Edits to a minibinder against Gilvibacter DNA topoisomerase IV

Target, DNA topoisomerase IV from Gilvibacter (possibly one domain): MPYQTQISKLFFGLLAFAAISCKEQPKTCESFHQGIFEINRPADDYAVRIERKDSLQIETNLNTGVVTKAIVRWDNICNYQLEYIESTSEHAVNLIGKVLIVRIVSISGDSYTYEAVLRGTQTVTKGVITAVD

Starting binder: MSLKEEIEKLFEEFKKSSESQKEAFKKLIEKVKKLLEENLNVTATISEKDGFVILDVYSKNGGKKVASLMYAGPVQELVFKDELDKLLE

This is the structural model for those sequences.
């Protein structure tokens, strides 16, 4: 009886220690390689949900219902490329086949700030992408 | 200042704008349209559909599309400048 109670206390203590250790790990660029994300830009009337899994990124514009798909390729832990391959909007035809080069420049909590440029151009865009569960 | 240099200046002003990027892009393409139509044998049209803002440039010689600029706001703001640069060569 007492021996089993002591084992249970030790096991419970080990679980609590492990939980604390997991919560203290800071996010890195790798934390954003997979998952569900959002972009919200009210000034531009944009709200976009992003699902990134394996080599595929599915982007849903929440205001228009347009769905756009891209192939994701990671050049290293913090730099990736999006090759746009299809969209539900016929007006996205000029986007198909384009490659967006993206660099994660900082991380804060569940969000990252990025810089992006369309391959072959010089205009850099910046923004924030937030991981959502 | 050459046409190309004038258009590059407009792009630099766009990149520095404190407005919403969609509204700044709309202002950019209105000015680009005016400059192109005044200096080249082209017709340009601006459209907005499905959250995209598009400038299409057509040659008056046969009506072929020779350039396009696009704000592709679903995920990232994209500017397609390569075709325009070739037109300005």

All structures and effects come from comparing computed models, and none is measured.

1. Predicted binding of the Ile54Leu + Asp82Glu variant is stronger than that of the starting binder. Leu54, in strand 2, packs against target His91, which isoleucine only grazes. In helix 3, the longer Glu82 forms a salt bridge with target Lys98 and rests on Leu118 and Thr121. The pose shifts, and either edit may be responsible. This variant becomes the working design.

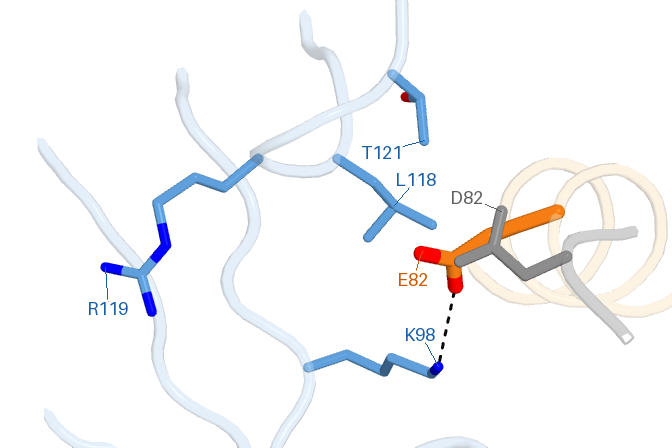
Asp82Glu, with the old side chain gray, the new one orange, and target Lys98, Leu118, Arg119 and Thr121 blue. The close-ups each come from a single predicted structure, whose polar contacts are dashed; only those that persist from model to model count as bonds in the text.

2. With Asp50Tyr, the binder is expected to bind far less strongly than the working design. The loop aspartate hydrogen-bonds to target Ser89 and packs against His91, whereas tyrosine only brushes target Thr64. A bulky, uncharged ring probably fits this site poorly. Asp50 stays.

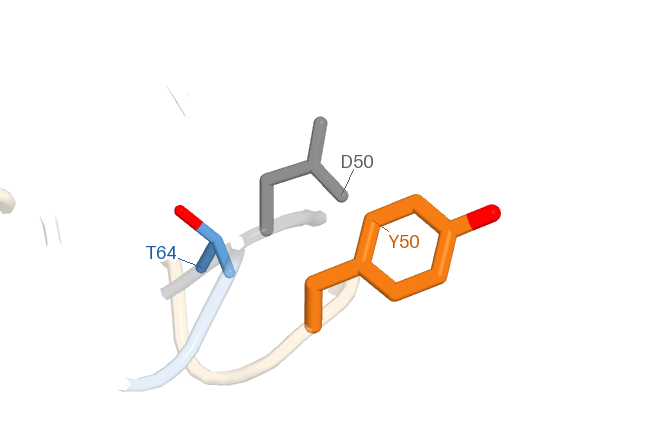
Asp50Tyr near target Thr64, with the old binder overlaid on the new pose.

3. The computed outlook for Gly73Met + Glu82Asp is weaker binding. Loop residue Met73 gains packing against target Tyr46, but Asp82 gives up target Lys98, Leu118 and Thr121. Aspartate is plausibly too short, in agreement with variant 1, although neither comparison isolates it. Both edits are dropped.

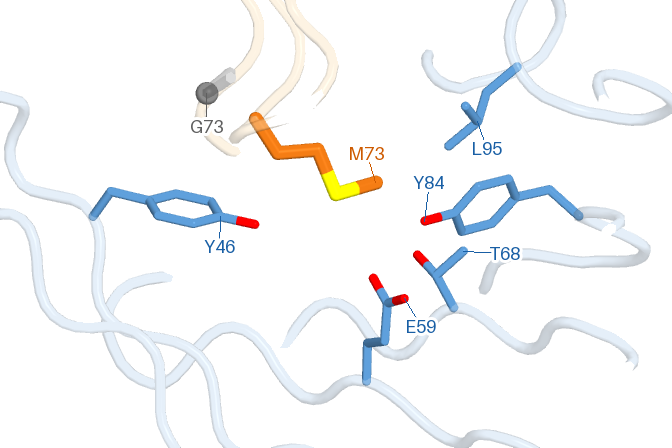
Gly73Met with target Tyr46, Glu59, Tyr84 and Leu95.

4. The predicted consequence of Gln76Tyr is weakened binding. In helix 3, glutamine hardly reaches target Leu95, while tyrosine hydrogen-bonds to target Glu59 and Tyr84 and packs against Leu100. However, the pose shifts, separating binder Val75 from target Tyr84 and breaking the backbone hydrogen bond between binder Ser68 and target Asn94. Such losses may outweigh the gains, and the edit is not kept.

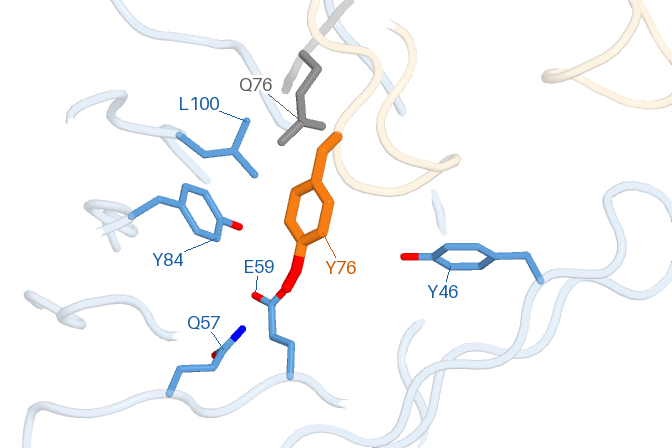
Gln76Tyr with target Glu59, Tyr84 and Leu100.

5. For Phe52Tyr + Val79Met, the predicted outcome is a loss of affinity. In strand 2, Tyr52 keeps target His91 but loses Ser89 and Ala92. In helix 3, Met79 trades target Lys98 for Leu95, which binder Met70 no longer contacts. Either larger side chain could disturb the fit, and neither is retained.

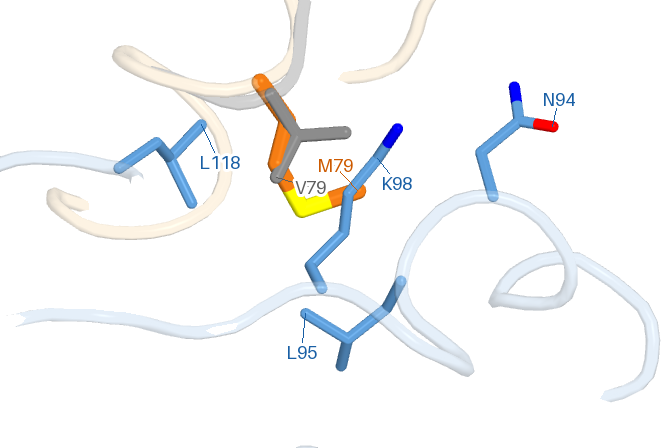
Val79Met with target Asn94, Leu95, Lys98 and Leu118.

6. Modelled binding strength for Lys15Gln + Ser68Val seems level with the working design. Gln15, in helix 1, turns a marginal contact with target Thr123 into a hydrogen bond. In strand 3, Val68 packs against target Asn94 in place of a backbone hydrogen bond. Gains and losses may cancel in the shifted pose. The working design is unchanged.

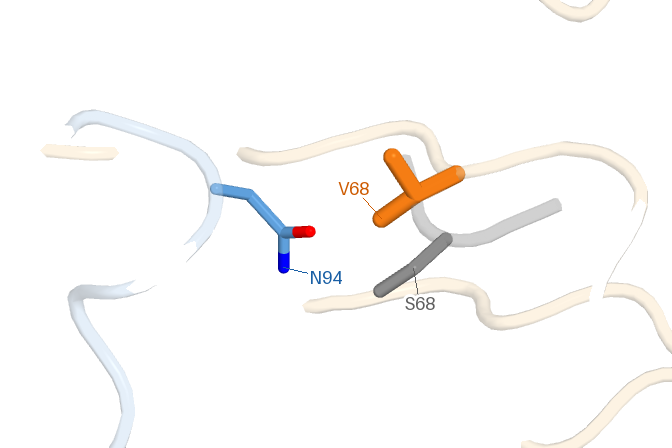
Ser68Val beside target Asn94.

7. Edited by Lys49Leu + Asp50Ser, the binder is predicted to bind far less strongly. Beforehand, Lys49 in strand 1 lies against target His91, and Asp50 hydrogen-bonds to target Ser89. The variant cannot be placed reliably, so its contacts offer no explanation. Both edits are discarded.

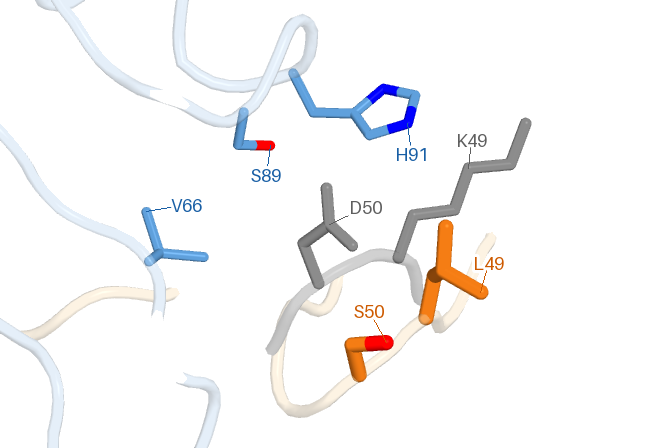
Lys49Leu + Asp50Ser overlaid on the earlier pose, with target Val66, Ser89 and His91.

8. The computed outlook for Ser68Lys is stronger binding. Lysine preserves the backbone hydrogen bond to target Asn94 and adds packing and a hydrogen bond with target His91, while binder Met70 gains target Ala92. Its long, polar-tipped side chain probably reaches a partner that serine cannot. Lys68 joins the working design.

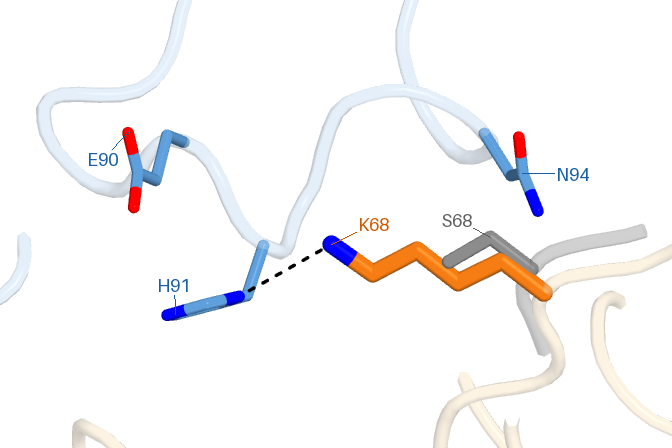
Ser68Lys with target Glu90, His91 and Asn94.

9. The expected consequence of Leu54Ser + Leu78Val + Glu83Asp is weakened binding. Ser54 loses target His91. In helix 3, Val78 exchanges target Val117, Leu118, Thr123 and Thr125 for Leu100, and Asp83 loses target Asn94 and the salt bridge to Lys98. The pose shifts, and binder Lys68 loses its hydrogen bonds. Shorter reach is a plausible shared cause, and none of the edits is kept.

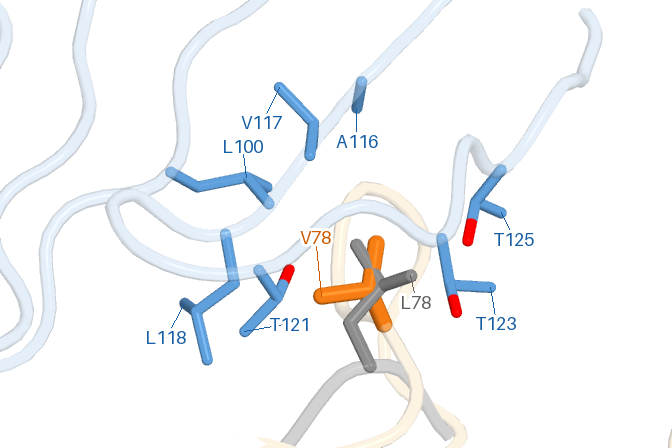
Leu78Val with target Leu100, Val117, Leu118, Thr123 and Thr125.

10. For Met70Leu + Pro74Asp, the prediction is reduced affinity. Met70, in strand 3, covers target Ala92, Asn94 and Leu95, whereas leucine only skims His91. In helix 3, Asp74 replaces proline's packing against target Arg41 and Tyr46 with a salt bridge to Arg41 and a hydrogen bond to Tyr114. These apparently cannot offset a shifted pose that again costs binder Lys68 its hydrogen bonds. Both edits are dropped.

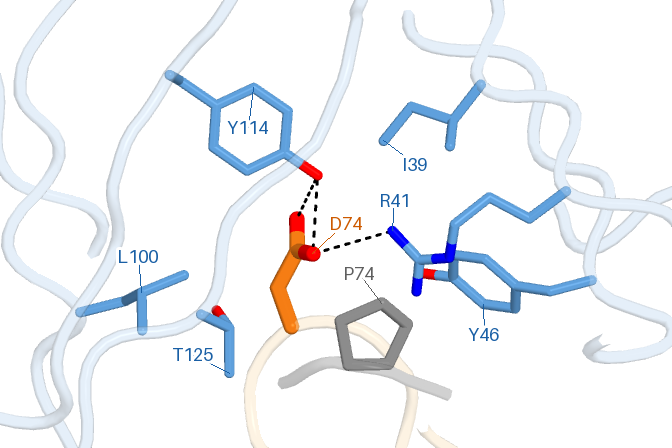
Pro74Asp with target Arg41, Tyr46 and Tyr114.

11. Predicted binding strength for Lys68Val + Pro74Phe + Leu78Ala is lower than for the working design. Phe74 finds a hydrophobic patch of target Ile39, Leu82, Leu100 and Tyr114. Yet Val68 forfeits the hydrogen bonds to target His91 and Asn94, and Ala78 loses target Val117 and Thr125. These losses could mask a benefit from phenylalanine. The working design stands.

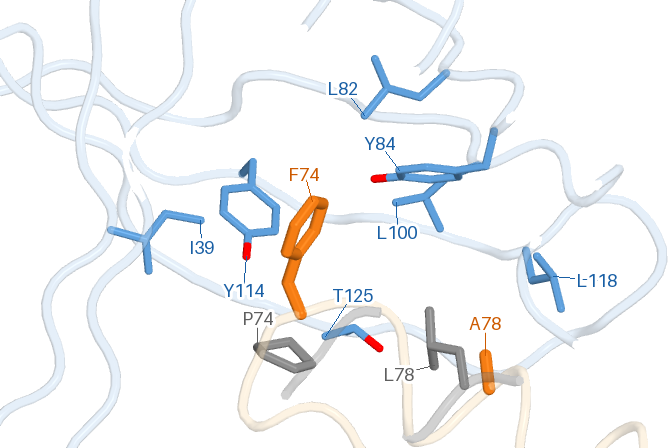
Pro74Phe + Leu78Ala with target Ile39, Leu100, Tyr114 and Leu118.

12. With Met70Pro + Gln76Tyr, the binder is expected to bind more strongly. Pro70 retains only target Asn94, while Tyr76 takes over target Ala92 and Leu95. Binder Ser20 also gains a hydrogen bond to target Asp44, although binder Asp50 loses its bond to target Ser89. Proline may make room for the ring that fares poorly in variant 4, but Lys68 is also new since then. Both edits are carried forward.

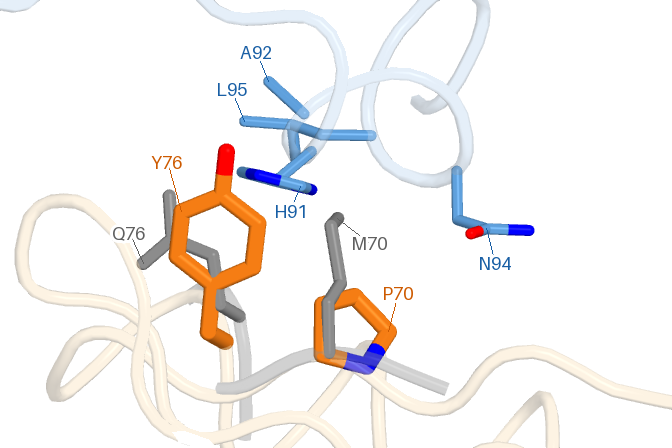
Met70Pro + Gln76Tyr with target His91, Ala92, Asn94 and Leu95.

13. The modelled outlook for Asp50Glu + Lys81Tyr + Lys86Met is much weaker binding. In the working design, Asp50 makes only glancing contacts, while in helix 3 Lys81 rests on target Thr123 and Lys86 lies near the like-charged target Lys98. No dependable pose emerges for the variant, leaving the cause unresolved. It is set aside.

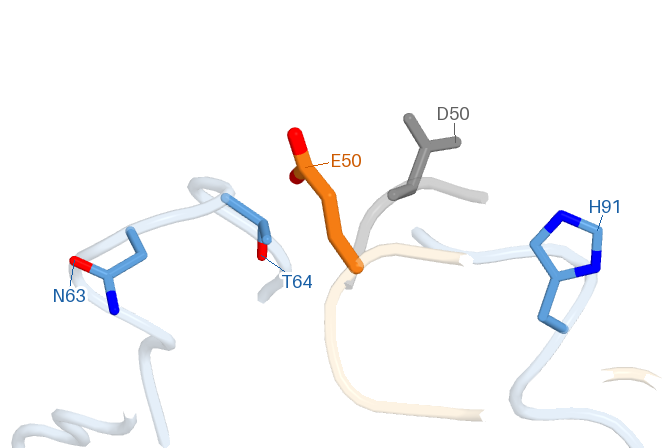
Asp50Glu overlaid on the earlier pose, with target Asn63, Thr64 and His91.

14. The predicted consequence of Ser20Val + Tyr76Trp is roughly preserved binding. Loop residue Val20 packs against target Ala43 and Asp44 without serine's hydrogen bond. Trp76 covers target Ala92 and Leu95 as tyrosine does, suggesting that either ring suits this nonpolar surface. Neither edit is adopted.

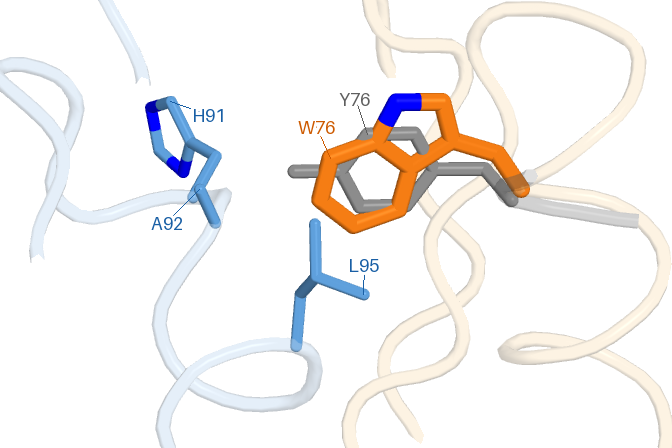
Tyr76Trp with target His91, Ala92 and Leu95.

15. For Gln21Arg + Asn61Asp + Val75Leu, the predicted outcome is a gain of affinity. In helix 3, Leu75 extends valine's contact with target Tyr84 to Leu95 and Leu100. Arg21, in helix 2, keeps a backbone hydrogen bond to target Asp44 but loses the bond to target Arg41, placing like charges close together. Loop position 61 makes no stable contact either way. Fuller hydrophobic packing is a plausible explanation, though no edit is isolated. All three are kept.

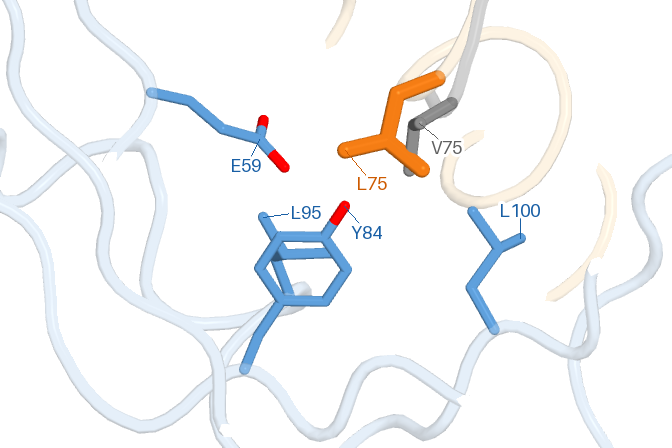
Val75Leu with target Tyr84, Leu95 and Leu100.

16. Computed binding strength for Ser20Arg + Tyr76Ala is far lower than for the working design. Where serine now makes only faint contact, Arg20 hydrogen-bonds to the backbone of target Ala43 and forms a salt bridge with Asp45. Ala76, however, loses target Ala92 and Leu95. Removing the ring probably outweighs the polar gains, although arginine may share the blame. Neither edit is retained.

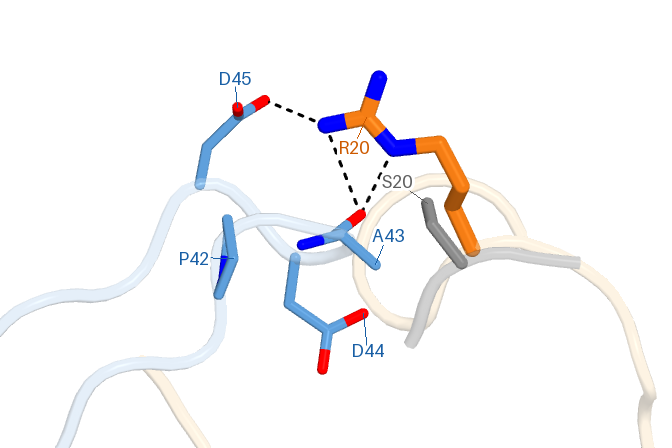
Ser20Arg with target Pro42, Ala43, Asp44 and Asp45.

The best design overall is variant 15, predicted to bind far more strongly than the starting binder. It carries Gln21Arg + Ile54Leu + Asn61Asp + Ser68Lys + Met70Pro + Val75Leu + Gln76Tyr + Asp82Glu.

Final binder: MSLKEEIEKLFEEFKKSSESRKEAFKKLIEKVKKLLEENLNVTATISEKDGFVLLDVYSKDGGKKVAKLPYAGPLYELVFKEELDKLLE

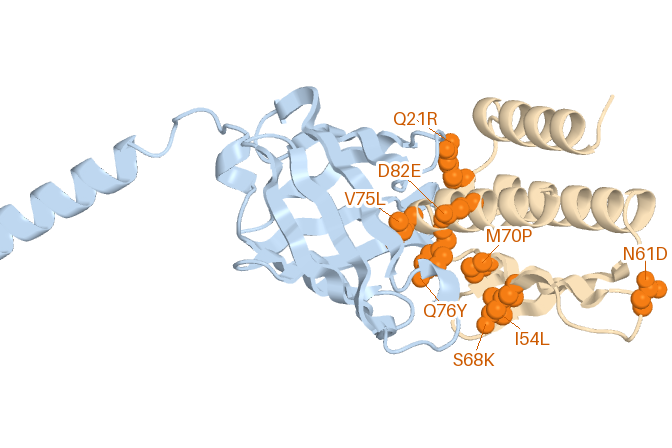
The final complex, with the target pale blue, the binder pale orange and changed side chains as orange spheres.

Against this target, the predictions favor substantial hydrophobic side chains on binder helix 3: Leu75 against target Tyr84, Leu95 and Leu100, and Leu78 against target Leu118, Thr123 and Thr125. An aromatic residue at binder position 76, accompanied by Pro70, covers target Ala92 and Leu95. Binder positions 82 and 83 favor glutamates, which are long enough to reach target Lys98. Target His91 takes packing from binder Lys49, Phe52 and Leu54 and a hydrogen bond from Lys68, the only edit shown to help on its own.

The predictions disfavor variants that shorten these side chains or replace binder Asp50, although most such edits come in combinations and contacts do not fully explain the sensitivity at position 50. They also caution against adding hydrogen bonds or salt bridges at the expense of existing contacts with the target stretch from His91 to Leu95.